Biochemist: An arginine on a strand of the target, an acyl-CoA thioesterase from Alphaproteobacteria, lies amid both acidic and basic side chains of our starting nanobody.

Target: MNAPLISQRPRAGCFSTPIFPAQANHYGTLFAGEALSLMSRAAVLAAAEHAAGDVVMAACSGITFKAPVRVGDVLHLSARVVRSGRASLTVHVEGCAGALGRQETSPVLDGLFQMVAVDADGRPRPISLKGSSHREVA

Starting nanobody: QVQLVESGGGLVRTGGSLRLSCAASGSTFRPWGMKWYRQAPGLQREWIATIFSSGSVDYASSVEGRFTGSRENEETVYLYLNNLEPEDTAVYYCEVGFFMSGYDYWGQGTQVTVSS

A model of the two together, with the target as the first chain:
């Protein structure tokens, strides 16, 4: 039995996907709109888990396409809530990519997504953090 | 295996200062931003600061101007608590995520107690 204890919880919005020709232009480079769509999906998943319910995106900022992503690459996206208010969340999304079957990856995407927790009527609601694995479980 | 230790808490009088430390290691993935949050008995967990890989810091409005976060290196961050008030009494946790890891991690926390 090791001391001290460390707690952990799963984080939504972390996934990998190969890049297919349908997502790319004629030069084989991932469309910027498709990249943004994938980042937004990661952001929604992270925010919805954090808020334990529905969220909507209010804005995004600082979206950077650091390098081209090509057909045949695997894109790895990670999203993490980095700021949390009463009903609002900021989600940081980063992406890195590398050739399929290779360990080396390089940064390709970065951005911030402003999310709002909403009720069934689409109105802002307070965020509750209960029910997470926040409690110490060893 | 991830290791994460918060430290630097203690008992301090109103108006006093403390420096909290957080050290995280043991993942094959790089650390990806480190958050400070706190929880007082009977209350919900409160986010207080995020220290980005770049070194920039976002603060909750409740602590802005009084608390300062900084990054020593990829694995270690600090939170300087100044002008402490009794309402700042809580257990302070450091939460780390690792890029491409499916988990966020935090330790047992470090107690800060502010007396009148």
């Amino acid at each position: 039995m090791n001391a001290p204890l460390i707690s952990q919880r799963p984080r939504a919005g972390c996934f990998s996907t190969p890049i297919f020709p349908a997502q790319a232009n004629h030069y084989g480079t991932l469309f910027a709109g498709e990249a943004l769509s994938l980042m937004s999906r990661a952001a929604v998943l992270a925010a919805a888990e954090h808020a334990a319910g529905d969220v909507v995106m209010a804005a995004c900022s600082g979206i950077t396409f650091k390098a081209p992503v090509r057909v045949g690459d695997v894109l790895h996206l990670s999203a993490r809530v980095v700021r949390s208010g009463r009903a609002s969340l900021t989600v940081h999304v980063e992406g890195c990519a590398g050739a399929l079957g290779r360990q080396e990856t390089s940064p390709v995407l970065d951005g911030l997504f402003q999310m709002v927790a909403v009720d069934a009527d689409g109105r802002p609601r307070p965020i509750s953090l209960k029910g997470s694995s926040h409690r110490e479980v060893a | 295996q991830v290791q994460l230790v918060e430290s630097g808490g203690g008992l301090v009088r109103t108006g006093g200062s403390l420096r909290l430390s957080c050290a995280a290691s043991g993942s094959t993935f790089r650390p990806w931003g480190m958050k400070w949050y706190r929880q007082a008995p009977g209350l919900q967990r409160e986010w207080i600061a995020t220290i980005f890989s770049s070194g920039s810091v976002d603060y909750a409005s409740s602590v802005e101007g009084r608390f300062t976060g900084s990054r020593e290196n990829e694995e270690t961050v600090y939170l300087y608590l100044n002008n402490l008030e009794p309402e700042d009494t809580a257990v302070y946790y450091c939460e780390v995520g690792f890029f491409m890891s499916g988990y966020d991690y935090w330790g047992q926390g470090t107690q800060v107690t502010v007396s009148s």

Structural biologist: That is target Arg80, with each chain numbered sequentially, not by an antibody scheme. Every structure and outcome here is a model's prediction, plausible but unmeasured. Each step alters the incumbent, the best nanobody so far.

Biochemist: Trp32 in CDR1 lies against target Arg80, His92 and Glu94, Gly33's backbone hydrogen-bonds to Arg80, and Gly97 in CDR3 grazes it. Do Trp32Arg, Gly33Val and Gly97Asp damage binding?

Structural biologist: They do; predicted binding suffers. No reliable pose emerges, so contacts cannot explain why.

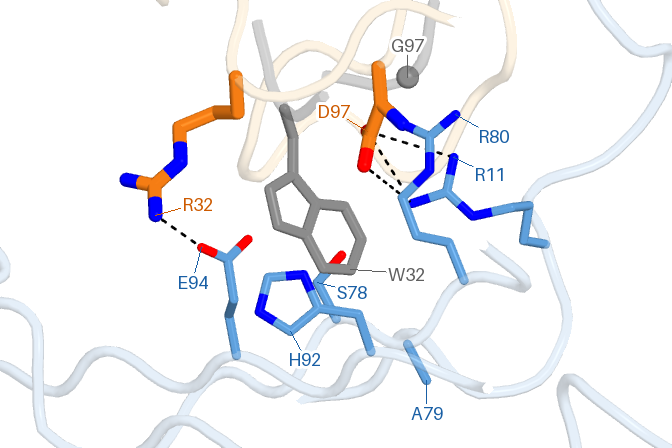
Trp32Arg and Gly97Asp near target Arg11, Arg80 and Glu94, with old side chains gray, new ones orange and target residues blue. These views use one predicted model apiece and draw its polar contacts as dashes; the description keeps to bonds found in a majority of the models.

Biochemist: In CDR2, Phe52 touches target Val82 and Tyr59 skims Arg83, while CDR3's Phe99 covers target Ser78 and Glu94 through Cys96. Phe52Ile, Tyr59Pro and Phe99Val would impair recognition. True?

Structural biologist: True, predicted recognition is impaired, and the placement is uncertain. Valine may be too short to replace the Phe99 ring, though proline could also distort CDR2.

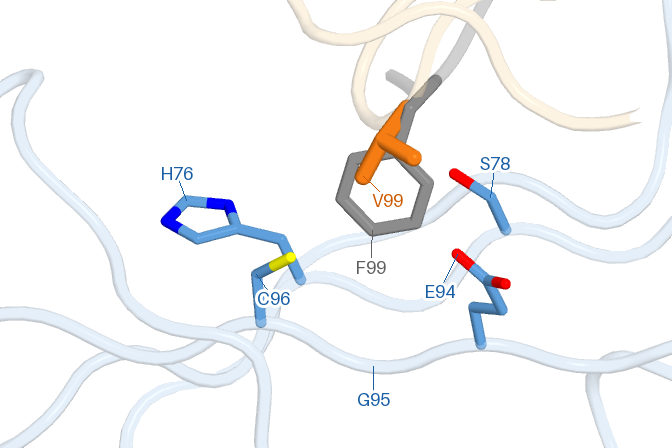
Phe99Val beside target Ser78, Glu94 and Cys96.

Biochemist: Is the interaction likely to be reinforced by Trp32Tyr, Val96Gln and Asp104Thr? Trp32 and, faintly, Val96 touch target Arg80; Asp104 forms salt bridges with target Arg9, Arg11 and Arg80.

Structural biologist: No, likely badly undermined, with no trustworthy pose. Removing an acid from among those arginines is a plausible cause.

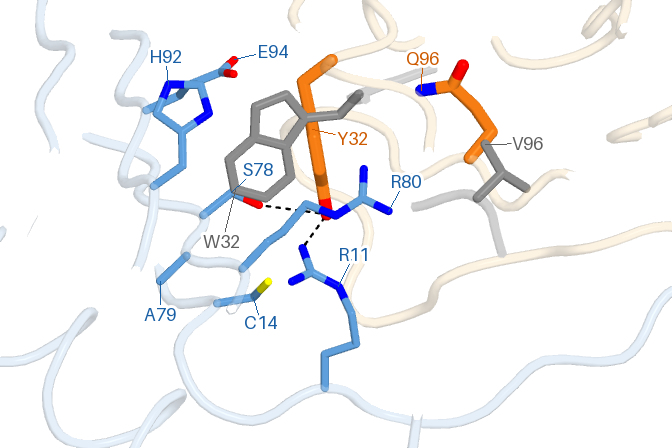
Trp32Tyr and Val96Gln near target Arg11, Arg80 and Glu94.

Biochemist: Assess whether Trp32Leu and Gly33Ser damage binding. Both original residues hydrogen-bond to target Arg80 through the backbone.

Structural biologist: They don't; predicted binding improves greatly, making this the incumbent. Leu32 rests against Arg80, and Ser33 keeps the backbone bond while adding another hydrogen bond to it. The pose shifts, and Phe99 reaches target His76. Less bulk and a new hydroxyl may seat CDR1 better, but neither substitution earns sole credit.

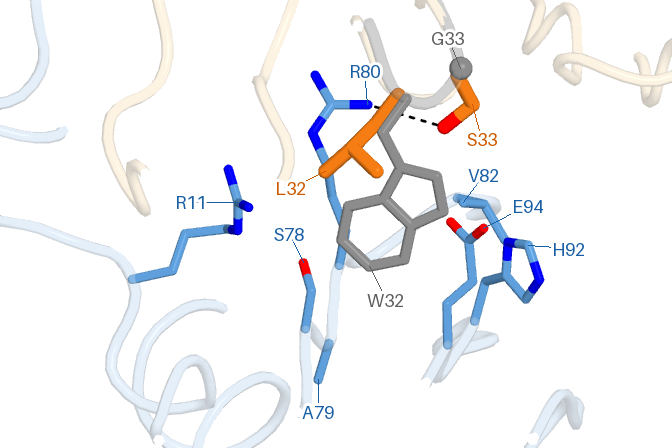
Trp32Leu and Gly33Ser around target Arg80, His92 and Glu94.

Biochemist: Ser33 now holds target Arg80, Met100 touches target His76, and Gly102 pairs backbones with target Arg11. Would Ser33Val, Met100Gly and Gly102Asp impair recognition?

Structural biologist: Yes, severely, the model says, and it finds no dependable pose. Losing the serine hydroxyl and the methionine side chain could both contribute.

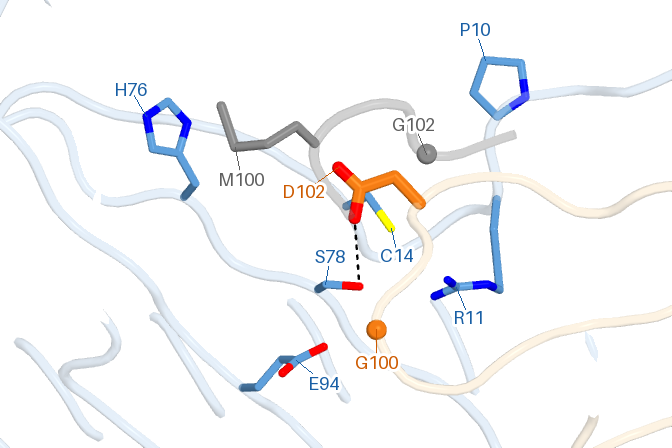
Gly102Asp and Met100Gly near target Arg11 and His76.

Biochemist: Are Thr50Phe, Phe99Tyr and Met100Ser likely to reinforce the interaction? Thr50 hydrogen-bonds to the backbone of target Val82, and the other two touch target His76.

Structural biologist: No, likely to undermine it. Phe50 meets target Arg80 and Val82 but lacks that bond, Tyr99 retains only target Cys96, and Ser100 makes no lasting contact. Nanobody Arg30 also loses its salt bridge to target Glu94. The extra polarity may loosen CDR3.

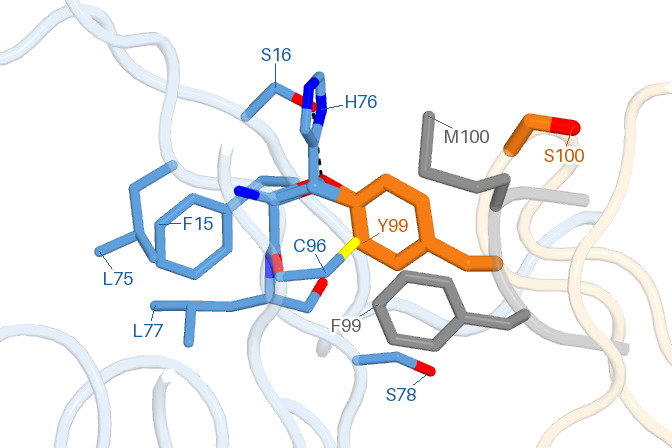
Phe99Tyr and Met100Ser near target His76, Ser78 and Cys96.

Biochemist: Leu32 leans on target Arg80, Tyr59 makes a backbone hydrogen bond with target Arg83, and Tyr103 touches target Ile6, Arg9 and Pro10. Do Leu32Ile, Tyr59Asn and Tyr103Trp damage binding?

Structural biologist: They do; modelled binding suffers. Ile32 still meets Arg80, Trp103 trades Ile6 for target Gln8, and Asn59 lets go. Those modest changes don't clearly explain the loss.

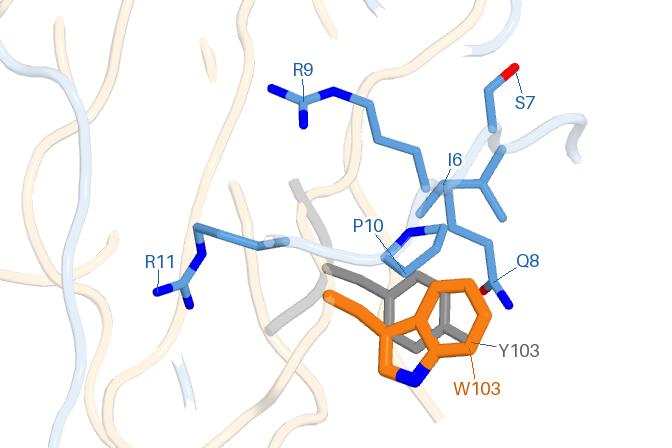
Tyr103Trp along target Ile6 through Arg11.

Biochemist: Asp58 in CDR2 only brushes target Arg83, Gly102 pairs with target Arg11, and Tyr105 touches target Ile6 and Val137. Asp58Trp, Gly102Ala and Tyr105Phe would impair recognition. True?

Structural biologist: Not true; predicted recognition improves greatly, and this becomes the incumbent. Trp58 spreads across target Val82, Arg83, Thr90 and Leu112. Ala102 keeps the backbone pairing, and Phe105 lies against target Ile6 and Gln8. Covering a largely nonpolar patch with the indole is an appealing explanation, though the substitutions aren't separated.

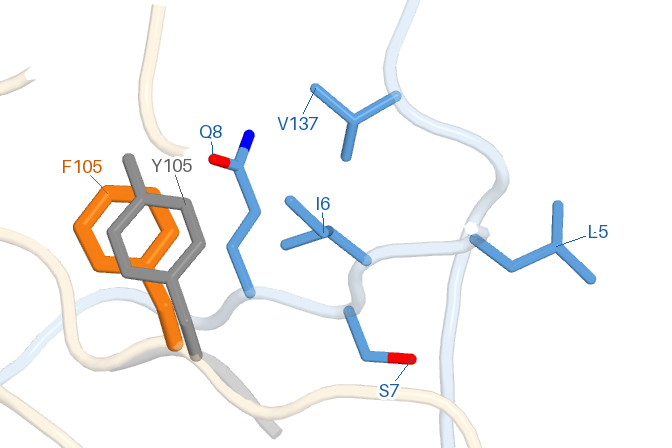
Tyr105Phe near target Ile6, Gln8 and Val137.

Biochemist: Is the interaction likely to be reinforced by Arg30Ala, Leu32Tyr and Ser33Asp? Arg30 pairs with target Glu94, and the others engage target Arg80.

Structural biologist: No, likely much weakened. Ala30 loses the salt bridge, Tyr32 turns to target His92 and Glu94, and Asp33 bonds to His92. In the shifted pose, nanobody Glu95 also loses its salt bridge to Arg80. The new contacts apparently cannot make up for that looser hold.

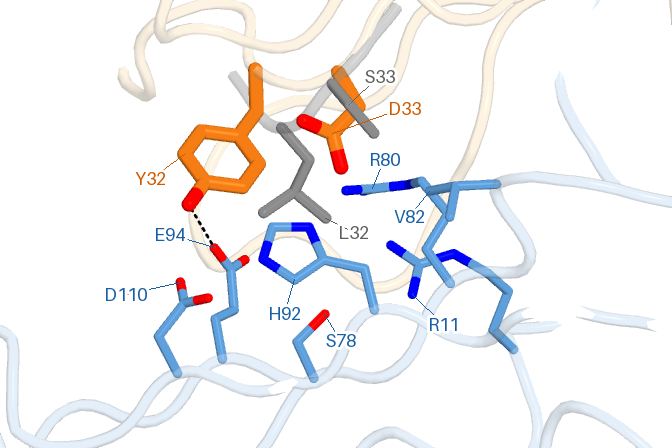
Leu32Tyr and Ser33Asp near target Arg80, His92 and Glu94.

Biochemist: Thr50 bonds to target Val82, and Glu95 in CDR3 bridges target Arg9 and Arg80. Assess whether Thr50Ile and Glu95Asp damage binding.

Structural biologist: They do; predicted binding falls sharply. Ile50 touches Val82 without hydrogen-bonding, Asp95 bridges only Arg80, and the pose moves. The missing hydroxyl, the shorter acid or their combination could be responsible.

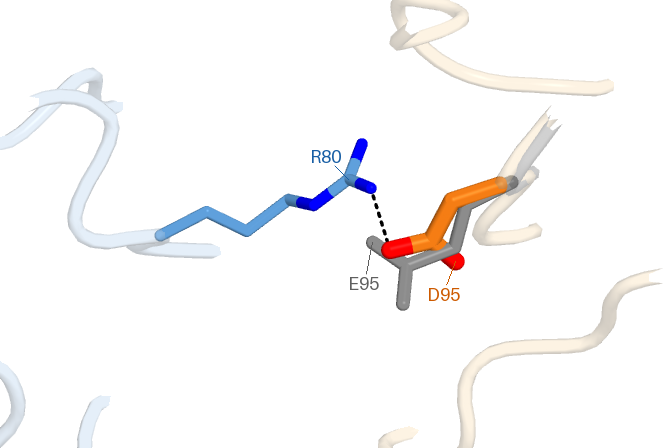
Glu95Asp beside target Arg80, with the old binder laid onto the new pose.

Biochemist: Phe99 covers target His76, Ser78 and Glu94 through Cys96; Phe105 touches target Ile6 and Gln8. Would Phe99Arg and Phe105Leu impair recognition?

Structural biologist: They would, heavily, by prediction. Arg99 keeps only Cys96 and forms no salt bridge with Glu94, while Leu105 slides to target Pro4 and Ile6 as the pose changes. Flat, nonpolar rings probably suit these surfaces better.

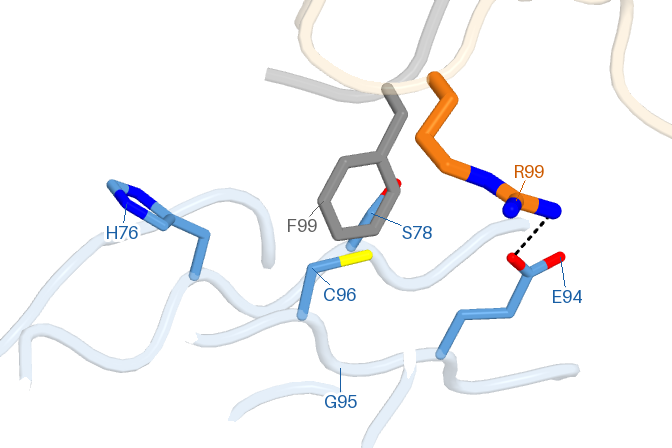
Phe99Arg near target His76, Glu94 and Cys96.

Biochemist: Trp58 covers the patch around target Val82, Glu95 bridges target Arg9 and Arg80, and Phe99 reaches target Cys96. Are Trp58Asp, Glu95Gln and Phe99Tyr likely to reinforce the interaction?

Structural biologist: No, likely to undermine it greatly, and no convincing pose appears. Losing the indole, neutralizing the acid and adding a hydroxyl might each cost something.

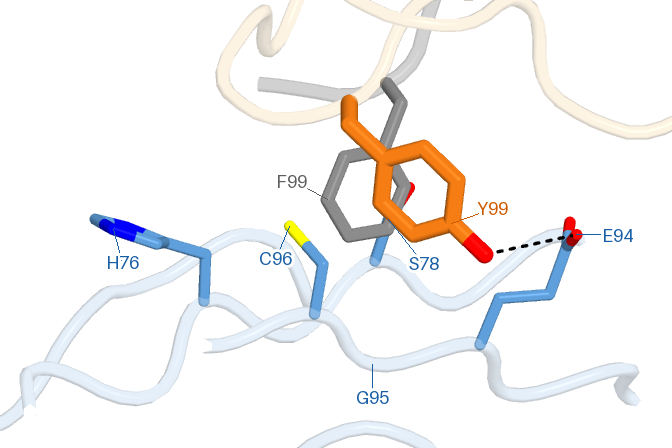
Phe99Tyr near target His76, Ser78 and Cys96.

Biochemist: Lys35 in CDR1 bonds to the backbone of target Val81 but sits near the like-charged Arg80. Glu95 bridges target Arg9 and Arg80, and Ser101 makes a backbone bond with target Arg11. Do Lys35Ala, Glu95Asp and Ser101Glu damage binding?

Structural biologist: They don't; predicted binding improves, giving a new incumbent. Ala35 hardly reaches Arg80, Asp95 keeps glutamate's salt bridges, and Glu101 keeps the backbone bond. Nanobody Asp104 regains a salt bridge to Arg9. Less positive charge facing the arginines probably helps. Since Asp95 works here, its earlier setback may reflect the accompanying Ile50 or the lysine then at 35.

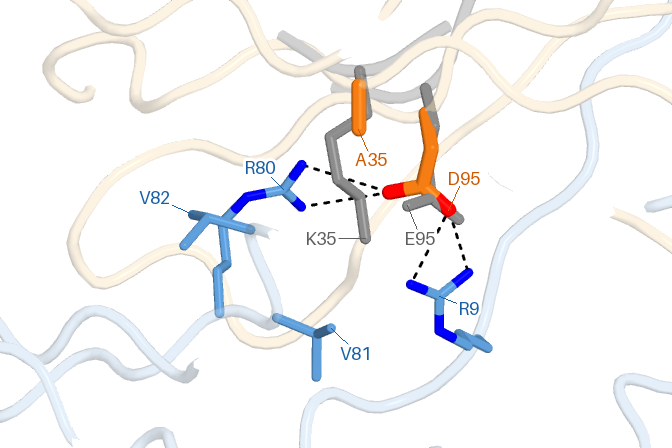
Glu95Asp and Lys35Ala near target Arg9, Arg80 and Val81.

Biochemist: Thr50 still bonds to target Val82, and Gly97 lies just within reach of target Arg11 and Arg80. Thr50Tyr and Gly97Trp would impair recognition. True?

Structural biologist: True, predicted recognition is drastically impaired. Without a credible pose I can only infer that large rings crowd these positions.

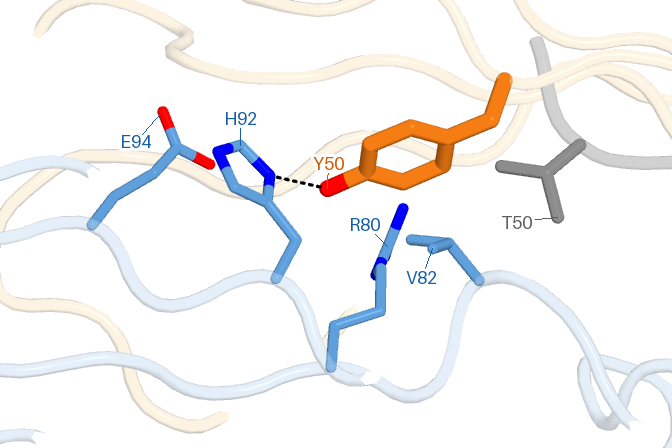
Thr50Tyr near target Arg80, Val82 and His92.

Biochemist: Leu32 rests on target Arg80, which Gly97 skims. Is the interaction likely to be reinforced by Leu32Ile and Gly97Asp?

Structural biologist: No, likely strongly undermined, with the placement unresolved. An acid near arginines sounds attractive, but position 97 may have no room for it. Isoleucine's branching could also matter.

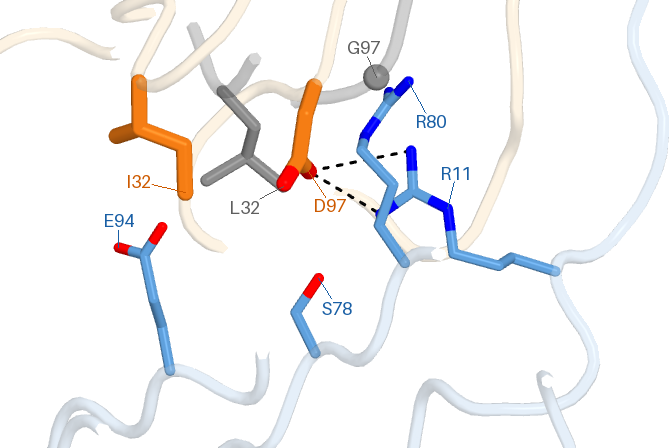
Gly97Asp and Leu32Ile near target Arg11, Arg80 and Glu94.

Biochemist: Which design comes out best overall?

Structural biologist: The one carrying Trp32Leu, Gly33Ser, Lys35Ala, Asp58Trp, Glu95Asp, Ser101Glu, Gly102Ala and Tyr105Phe. It is predicted to bind far better than the start, with a confidently modelled interface.

Final nanobody: QVQLVESGGGLVRTGGSLRLSCAASGSTFRPLSMAWYRQAPGLQREWIATIFSSGSVWYASSVEGRFTGSRENEETVYLYLNNLEPEDTAVYYCDVGFFMEAYDFWGQGTQVTVSS

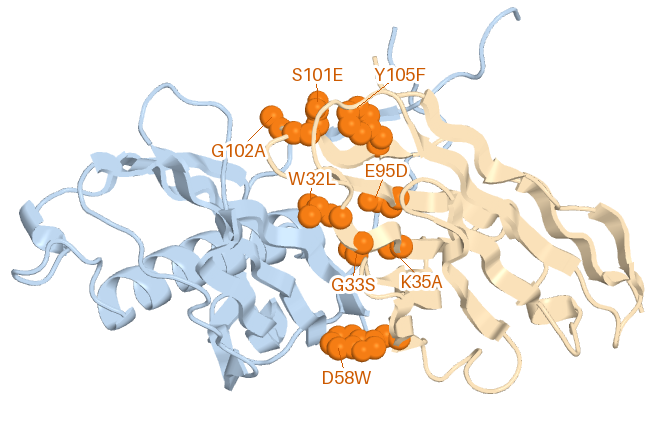
The whole final complex, target pale blue and binder pale orange, with side chains that differ from the start as orange spheres.

Biochemist: So what does this target want from a binder?

Structural biologist: The predictions favor acids at nanobody positions 95 and 104 facing target Arg9, Arg11 and Arg80, with leucine at 32 and serine at 33 holding Arg80, and Arg30 pairing with target Glu94. They favor threonine's hydroxyl at 50 for the target Val82 backbone, tryptophan at 58 over the neighboring patch, and phenylalanine at 99 across target His76 and Cys96. Nanobody residues 102 through 106 should keep their backbone pairing and aromatic contacts along target Ile6 through Arg11.

They lean against a positive charge at 35, aromatic bulk at 32 or 50, losing the acid at 95 or 104, and replacing Gly97 or Phe99. Because the substitutions come in groups, each preference remains an inference.